A glycine lies in the middle of a helix at this site on bacterial phosphoribosyl-ATP pyrophosphatase. Having no side chain, it leaves room for a binder to approach the helix closely, among valines, threonines and leucines bordered by charged residues. All structures and effects described here are computed, with each verdict coming from a model's assessment of the interface and none from an experiment.

Target sequence: MLSDLYEEIKLRKTQPKEGSYTNYLFEKGLDKILKKVGEETTEVVIAAKNNNEELISEITDLTYHLLVLLAEKDIPLEDIKQELQSREGKLSKTSDRKEINDL

Starting binder sequence: GSSSDRRIILRIFDLIMQLIAAALNGNSRSEIRSYYREFLEAISELAGDDDDDFFVEDFEERLDRALS

Predicted complex (target, then binder):
Amino acid sequence: MLSDLYEEIKLRKTQPKEGSYTNYLFEKGLDKILKKVGEETTEVVIAAKNNNEELISEITDLTYHLLVLLAEKDIPLEDIKQELQSREGKLSKTSDRKEINDL
Amino acid sequence: GSSSDRRIILRIFDLIMQLIAAALNGNSRSEIRSYYREFLEAISELAGDDDDDFFVEDFEERLDRALS
Repeated sequence: MLSDLYEEIKLRKTQPKEGSYTNYLFEKGLDKILKKVGEETTEVVIAAKNNNEELISEITDLTYHLLVLLAEKDIPLEDIKQELQSREGKLSKTSDRKEINDL
Repeated sequence: GSSSDRRIILRIFDLIMQLIAAALNGNSRSEIRSYYREFLEAISELAGDDDDDFFVEDFEERLDRALS
């Protein structure tokens, strides 16, 4: 599912579509994409304190823009998956009493 | 380089997850704001020296109003 979305986003770079929001973001470039990531992250944090319906909506928007960022910087989705798996392994082994504030 | 950018992007993802967790766990405004500042710094580092497109104060101000 997420990798299918990422492949669709990457297709806009090689097969641009007129009126596509994704192509608008690529045309505007990295700074615009990063501004959107910042905005959507702010909305997610706010929604997390409000209600789950808003949270799901804002996480969906954030996720989309994060994939655009990855595509802009040509970073494979596999790299993100490997990083998340590394953290999950550590949390599974050391989740008891460990502080979130460690490295 | 692209390996430096990759590290910064992975840090951005990590900080976003910590922000969401802190908000969901009811952490203090001060703790959430601290993670948020680190997140904005990572964003700015990836953008390079082009700080005019990221007004840190604007995002922090918006968050503070929403959390107050």

The binder has three helices. Helix 1 lays I9, F13 and I16 along a hydrophobic patch that includes target L62, L66, L70 and I75, while helices 2 and 3 flank the glycine, target G38. This design begins as the current lead, against which each candidate is compared.

The first candidate combines D5→K and F39→L, and is a far poorer predicted binder. In the lead, binder D5 forms a salt bridge with target K73, and binder F39 covers target V37, G38 and T41. Lysine could repel K73, and leucine may be too small to fill the space over the glycine. The model cannot place this candidate reliably, and either mutation or both could be responsible.

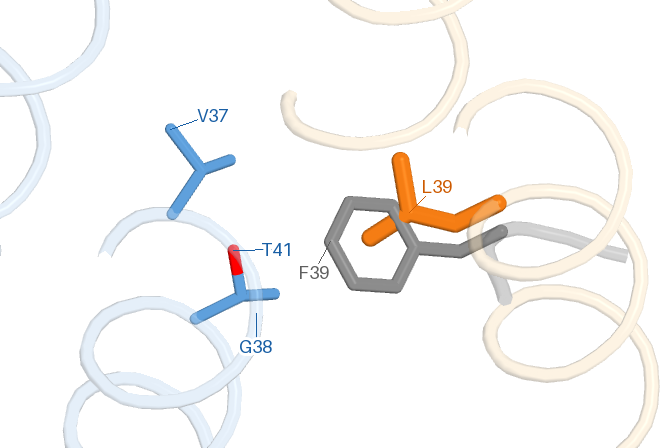
F39→L beside target V37, G38 and T41, with the old side chain gray, the new one orange and target residues blue. Each close-up shows one of several predicted models, with close polar atoms joined by dashes; the text goes by what most predictions agree on, which may be fewer bonds.

L10→I, in helix 1, is predicted to be tolerated. Leucine touches target I80 and E83, whereas isoleucine reaches only E83. The contact with I80 seems to matter little, and the lead is unchanged.

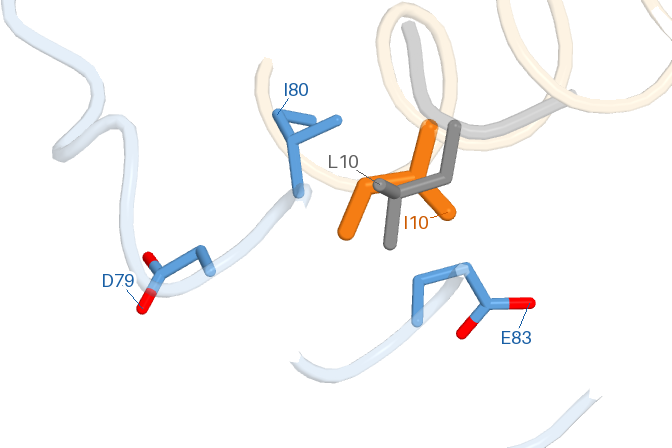
L10→I with target D79, I80 and E83.

With F54→A and F59→L together, computed binding goes up. Both lie in helix 3. Alanine gives up the contact F54 made with target K35, while leucine keeps the packing of F59 against target G38 and E39. Smaller side chains may let this helix settle more comfortably, although the contacts show no obvious gain and neither mutation is tested alone. The pair is carried forward in a new lead.

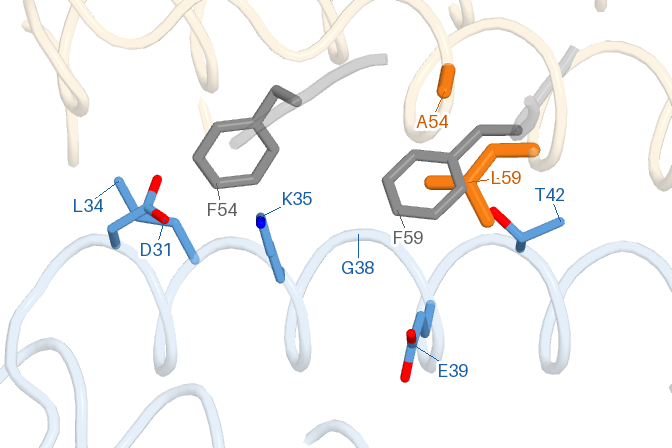
F54→A and F59→L near target K35, G38 and E39.

A candidate carrying I43→W and R62→N is much less likely to bind, by the model. Tryptophan in helix 2 retains the contact with target L34 and extends to K35. Asparagine in helix 3 loses arginine's salt bridge to target E43 and only grazes T42 and I46. The backbone of binder A66 gains a hydrogen bond to target K49, but binder L24, Y36 and L67 lose their packing, which suggests a wider shift. This comparison cannot divide the blame.

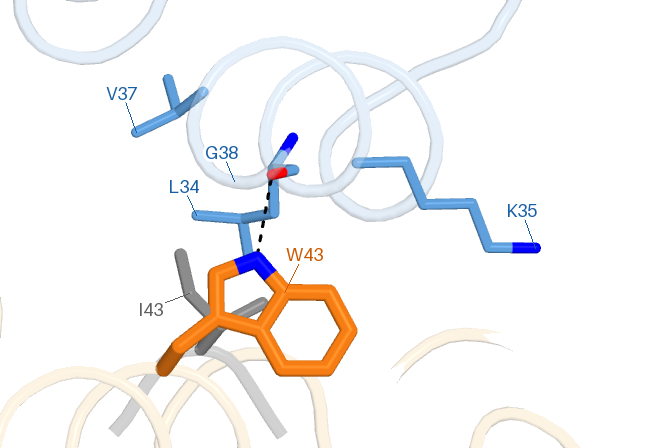
I43→W with target L34, K35, V37 and G38.

Pairing D52→E with L63→Q is predicted to be severely damaging. In the lead, loop residue D52 makes a salt bridge with target K35, despite lying near the like-charged target D31, and binder L63 rests on target V45. Neither replacement holds a lasting contact. Binder L10 picks up target I80, while L24 leaves target A48. A polar amide is a poor match for valine and the longer acid may miss the lysine, but their effects cannot be separated.

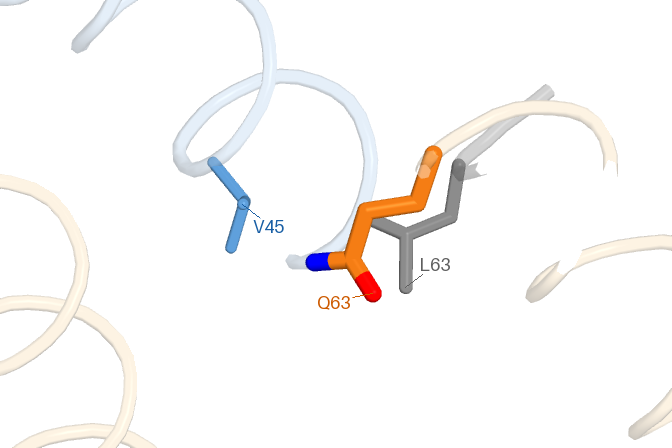
L63→Q beside target V45.

F55→Q on its own sends computed binding sharply down. In the lead, this helix 3 ring lies against both target K35 and E39, whereas glutamine touches only K35. Charged residues have hydrocarbon stems, and a broad ring probably covers these better than a flexible, polar side chain does.

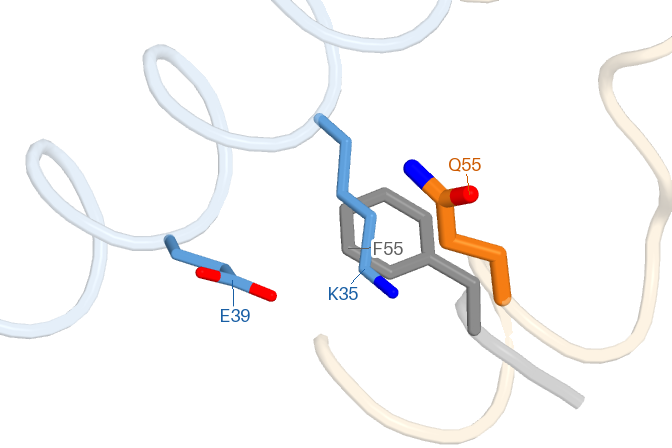
F55→Q with target K35 and E39.

Y36→F, in helix 2, yields a better predicted binder. Removing the hydroxyl sacrifices a hydrogen bond to target T42, but the ring still packs against that threonine. A plausible reading is that the bond does not repay the cost of taking the hydroxyl out of water. F36 joins the lead.

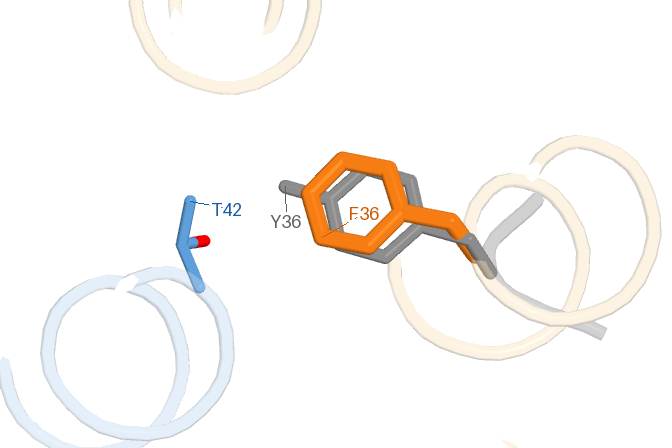
Y36→F beside target T42.

D58→R is predicted to be advantageous. Neither residue at this helix 3 position holds a steady contact with the target, so the effect appears indirect. Elsewhere, binder I16 now reaches target T41, and binder R62 packs against target T42 and I46. Reversing the charge near the acidic target E39 may help the binder seat itself. This candidate becomes the current lead.

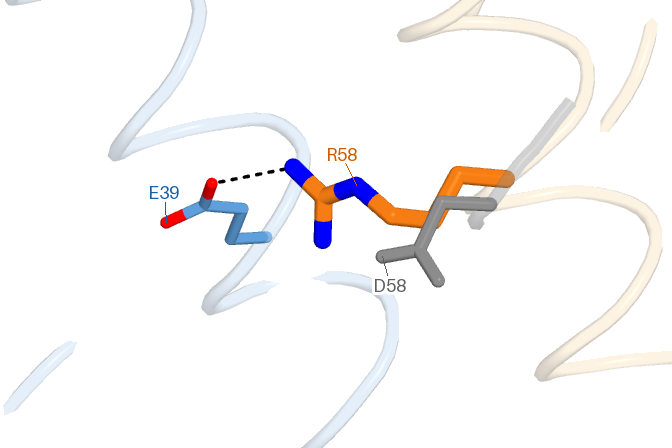
D58→R with target E39.

The combination of L10→I and E38→Q leaves computed binding essentially unchanged. Isoleucine touches target E83 just as leucine does. Binder E38, in helix 2, only brushes target R97, and glutamine lets that marginal contact go. Neither mutation is kept.

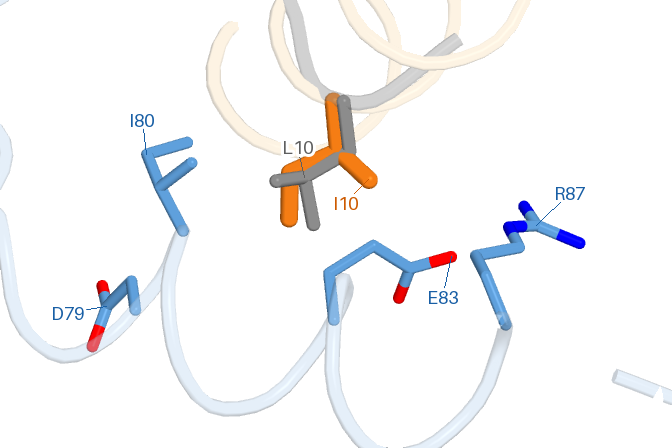
L10→I with target D79, I80, E83 and R87.

F55→I gives a poorer predicted binder. Like glutamine, isoleucine keeps target K35 but loses E39. The salt bridge from binder D52 to target K35 also disappears, as does the contact between binder I16 and target T41. Hydrophobicity alone is apparently insufficient here, and the reach and flat shape of the ring seem to count.

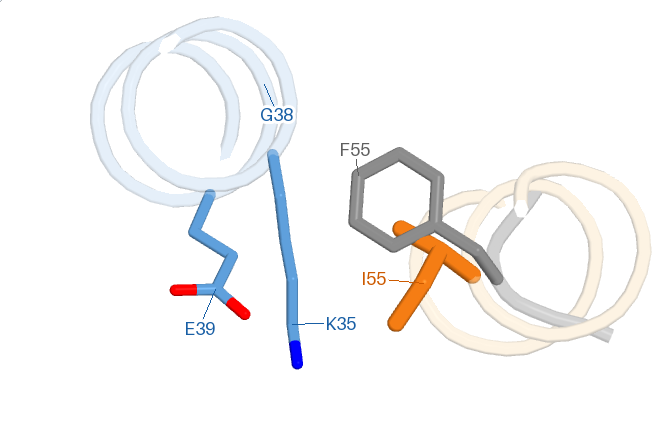
F55→I with target K35, G38 and E39.

With F13→K and L24→V, the binder is far less likely to bind, by the model, which finds no dependable arrangement for the complex. In the lead, F13 nestles among target L66, L70 and I80, and L24, further along helix 1, meets target A48. Burying a lysine in that hydrophobic patch should be costly, and valine is both shorter than leucine and less suited to a helix. The lysine is the likelier cause on chemical grounds, but it is not isolated.

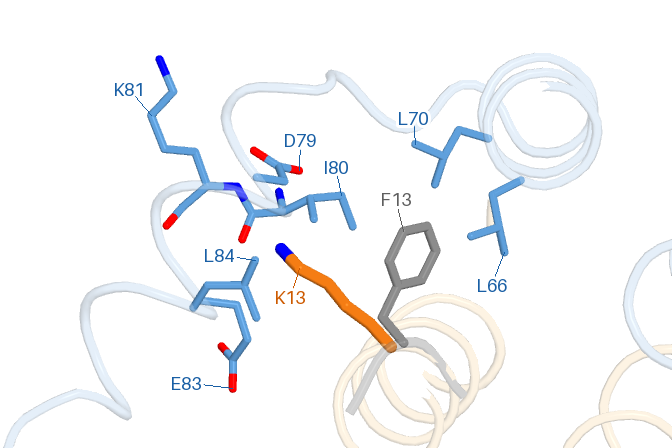
F13→K laid onto the lead's pose, with target residues including L66, L70 and I80.

Applied alone to the current lead, L10→I is predicted to be neutral. The contact with target E83 persists, and binder D52 adds some packing against target K35 without evident benefit. Either aliphatic shape seems to serve at position 10, and leucine stays.

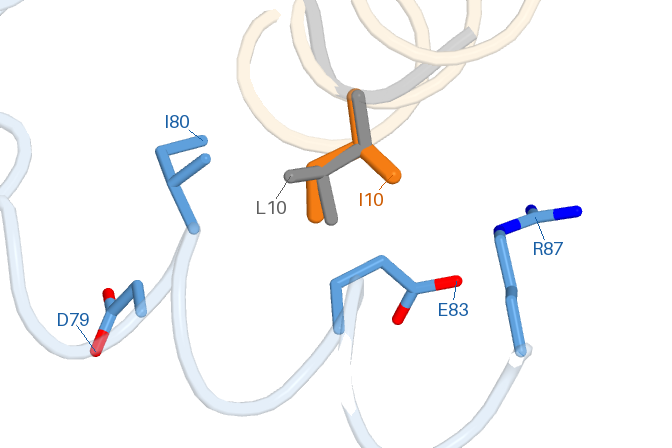
L10→I near target I80, E83 and R87.

When E38→Q accompanies F55→I, computed binding goes down steeply. Glutamine drops the faint contact with target R97, isoleucine again misses target E39, and binder D52 loses its salt bridge to target K35. The direction agrees with F55→I alone, but the contacts do not explain the larger fall.

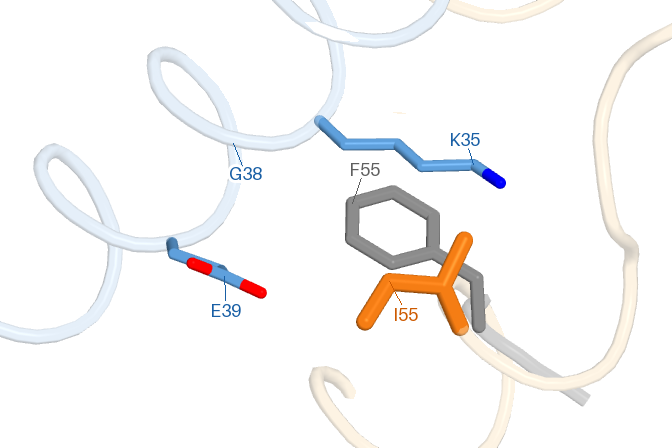
F55→I near target K35, G38 and E39.

R62→N by itself is predicted to be highly damaging. In the lead, arginine lays its long stem across target T42 and I46 and ends in a salt bridge with target E43. Short, neutral asparagine skims the first two and cannot replace the charge pair. Binder I16 also loses target T41, though D52 gains packing on target K35. This mutation could therefore account for the earlier result with I43→W, leaving the tryptophan's own effect unknown.

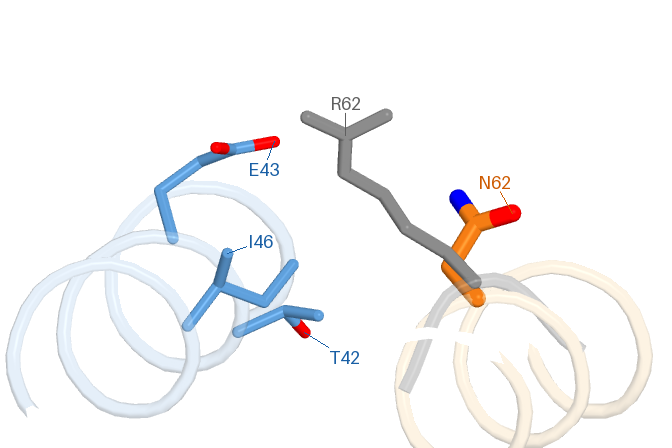
R62→N with target T42, E43 and I46.

D51→E, in the loop, makes no appreciable difference to computed binding. Aspartate has no regular partner on the target, while the longer glutamate comes near target D31. Any repulsion seems weak, perhaps because the loop can move. The lead stands.

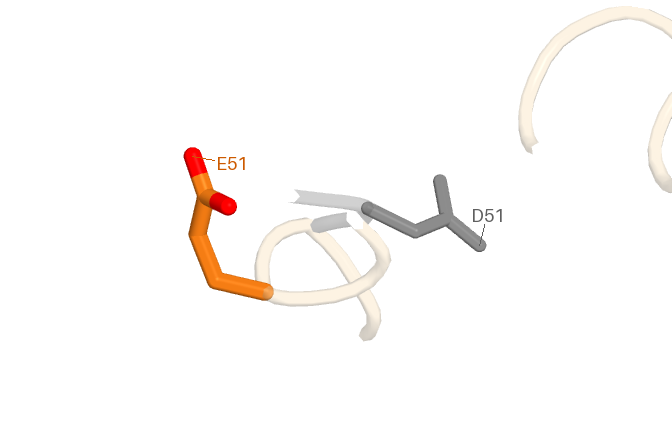
D51→E, with no target residue close enough to be drawn.

Together, E38→Q and D51→E are predicted to be tolerated. Neither new side chain engages the target consistently, and binder I16 slips off target T41. That contact thus seems dispensable, which cautions against using it to explain other outcomes. The pair is not adopted.

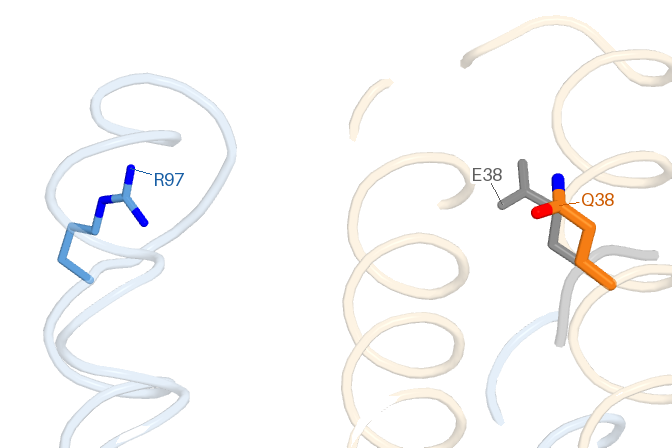
E38→Q with target R97.

E38→Q alone is about as likely to bind as the lead, by the model. Removing the charge ends the slight contact with target R97, which evidently contributes little. The mutation is quiet in every combination tried except the one with F55→I, and E38 is retained.

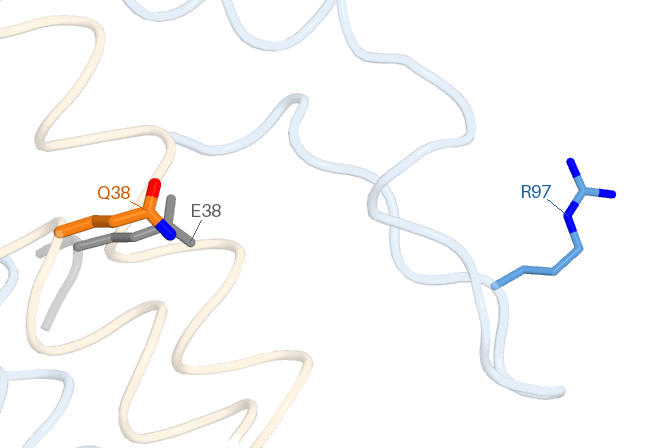
E38→Q near target R97.

The best design overall carries Y36→F, F54→A, D58→R and F59→L. It is a far better predicted binder than the starting design, and its interface is modelled with confidence.

Final binder sequence: GSSSDRRIILRIFDLIMQLIAAALNGNSRSEIRSYFREFLEAISELAGDDDDDAFVERLEERLDRALS

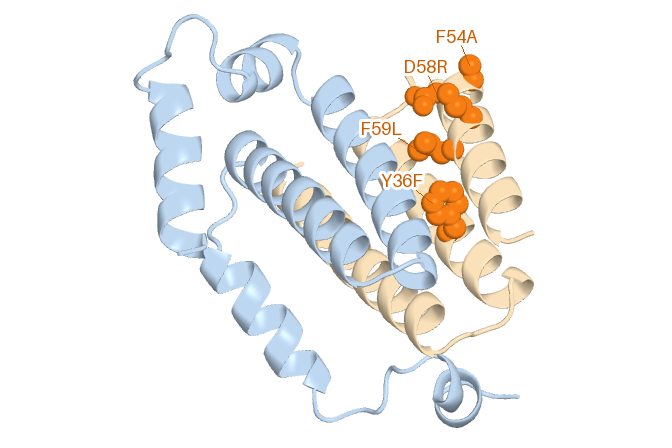
The final complex, with the target pale blue, the binder pale orange and side chains that differ from the start as orange spheres.

The predictions favor a binder that covers this target's hydrophobic surface closely and pairs with the charges around it. The clearest requirements are in helix 3: an aromatic ring at binder position 55 spanning target K35 and E39, and a long, positive side chain at 62 crossing target T42 and I46 to reach E43. Phenylalanine is preferred to tyrosine at 36, against target T42, and arginine to aspartate at 58. Alanine at 54 and leucine at 59 are favored as a pair.

Binder F13, L24, F39 and L63 supply further hydrophobic packing, and D5 and D52 pair with target lysines. These are best retained, although each was changed only alongside another mutation. The salt bridges from binder R6 and D14 to target D79 and R87 persist but are untested. Positions 10, 38 and 51 accept the conservative changes tried. The model argues most directly against removing the ring at 55 or putting a short, neutral residue at 62, and more tentatively against placing polar or charged groups on the target's hydrophobic patches.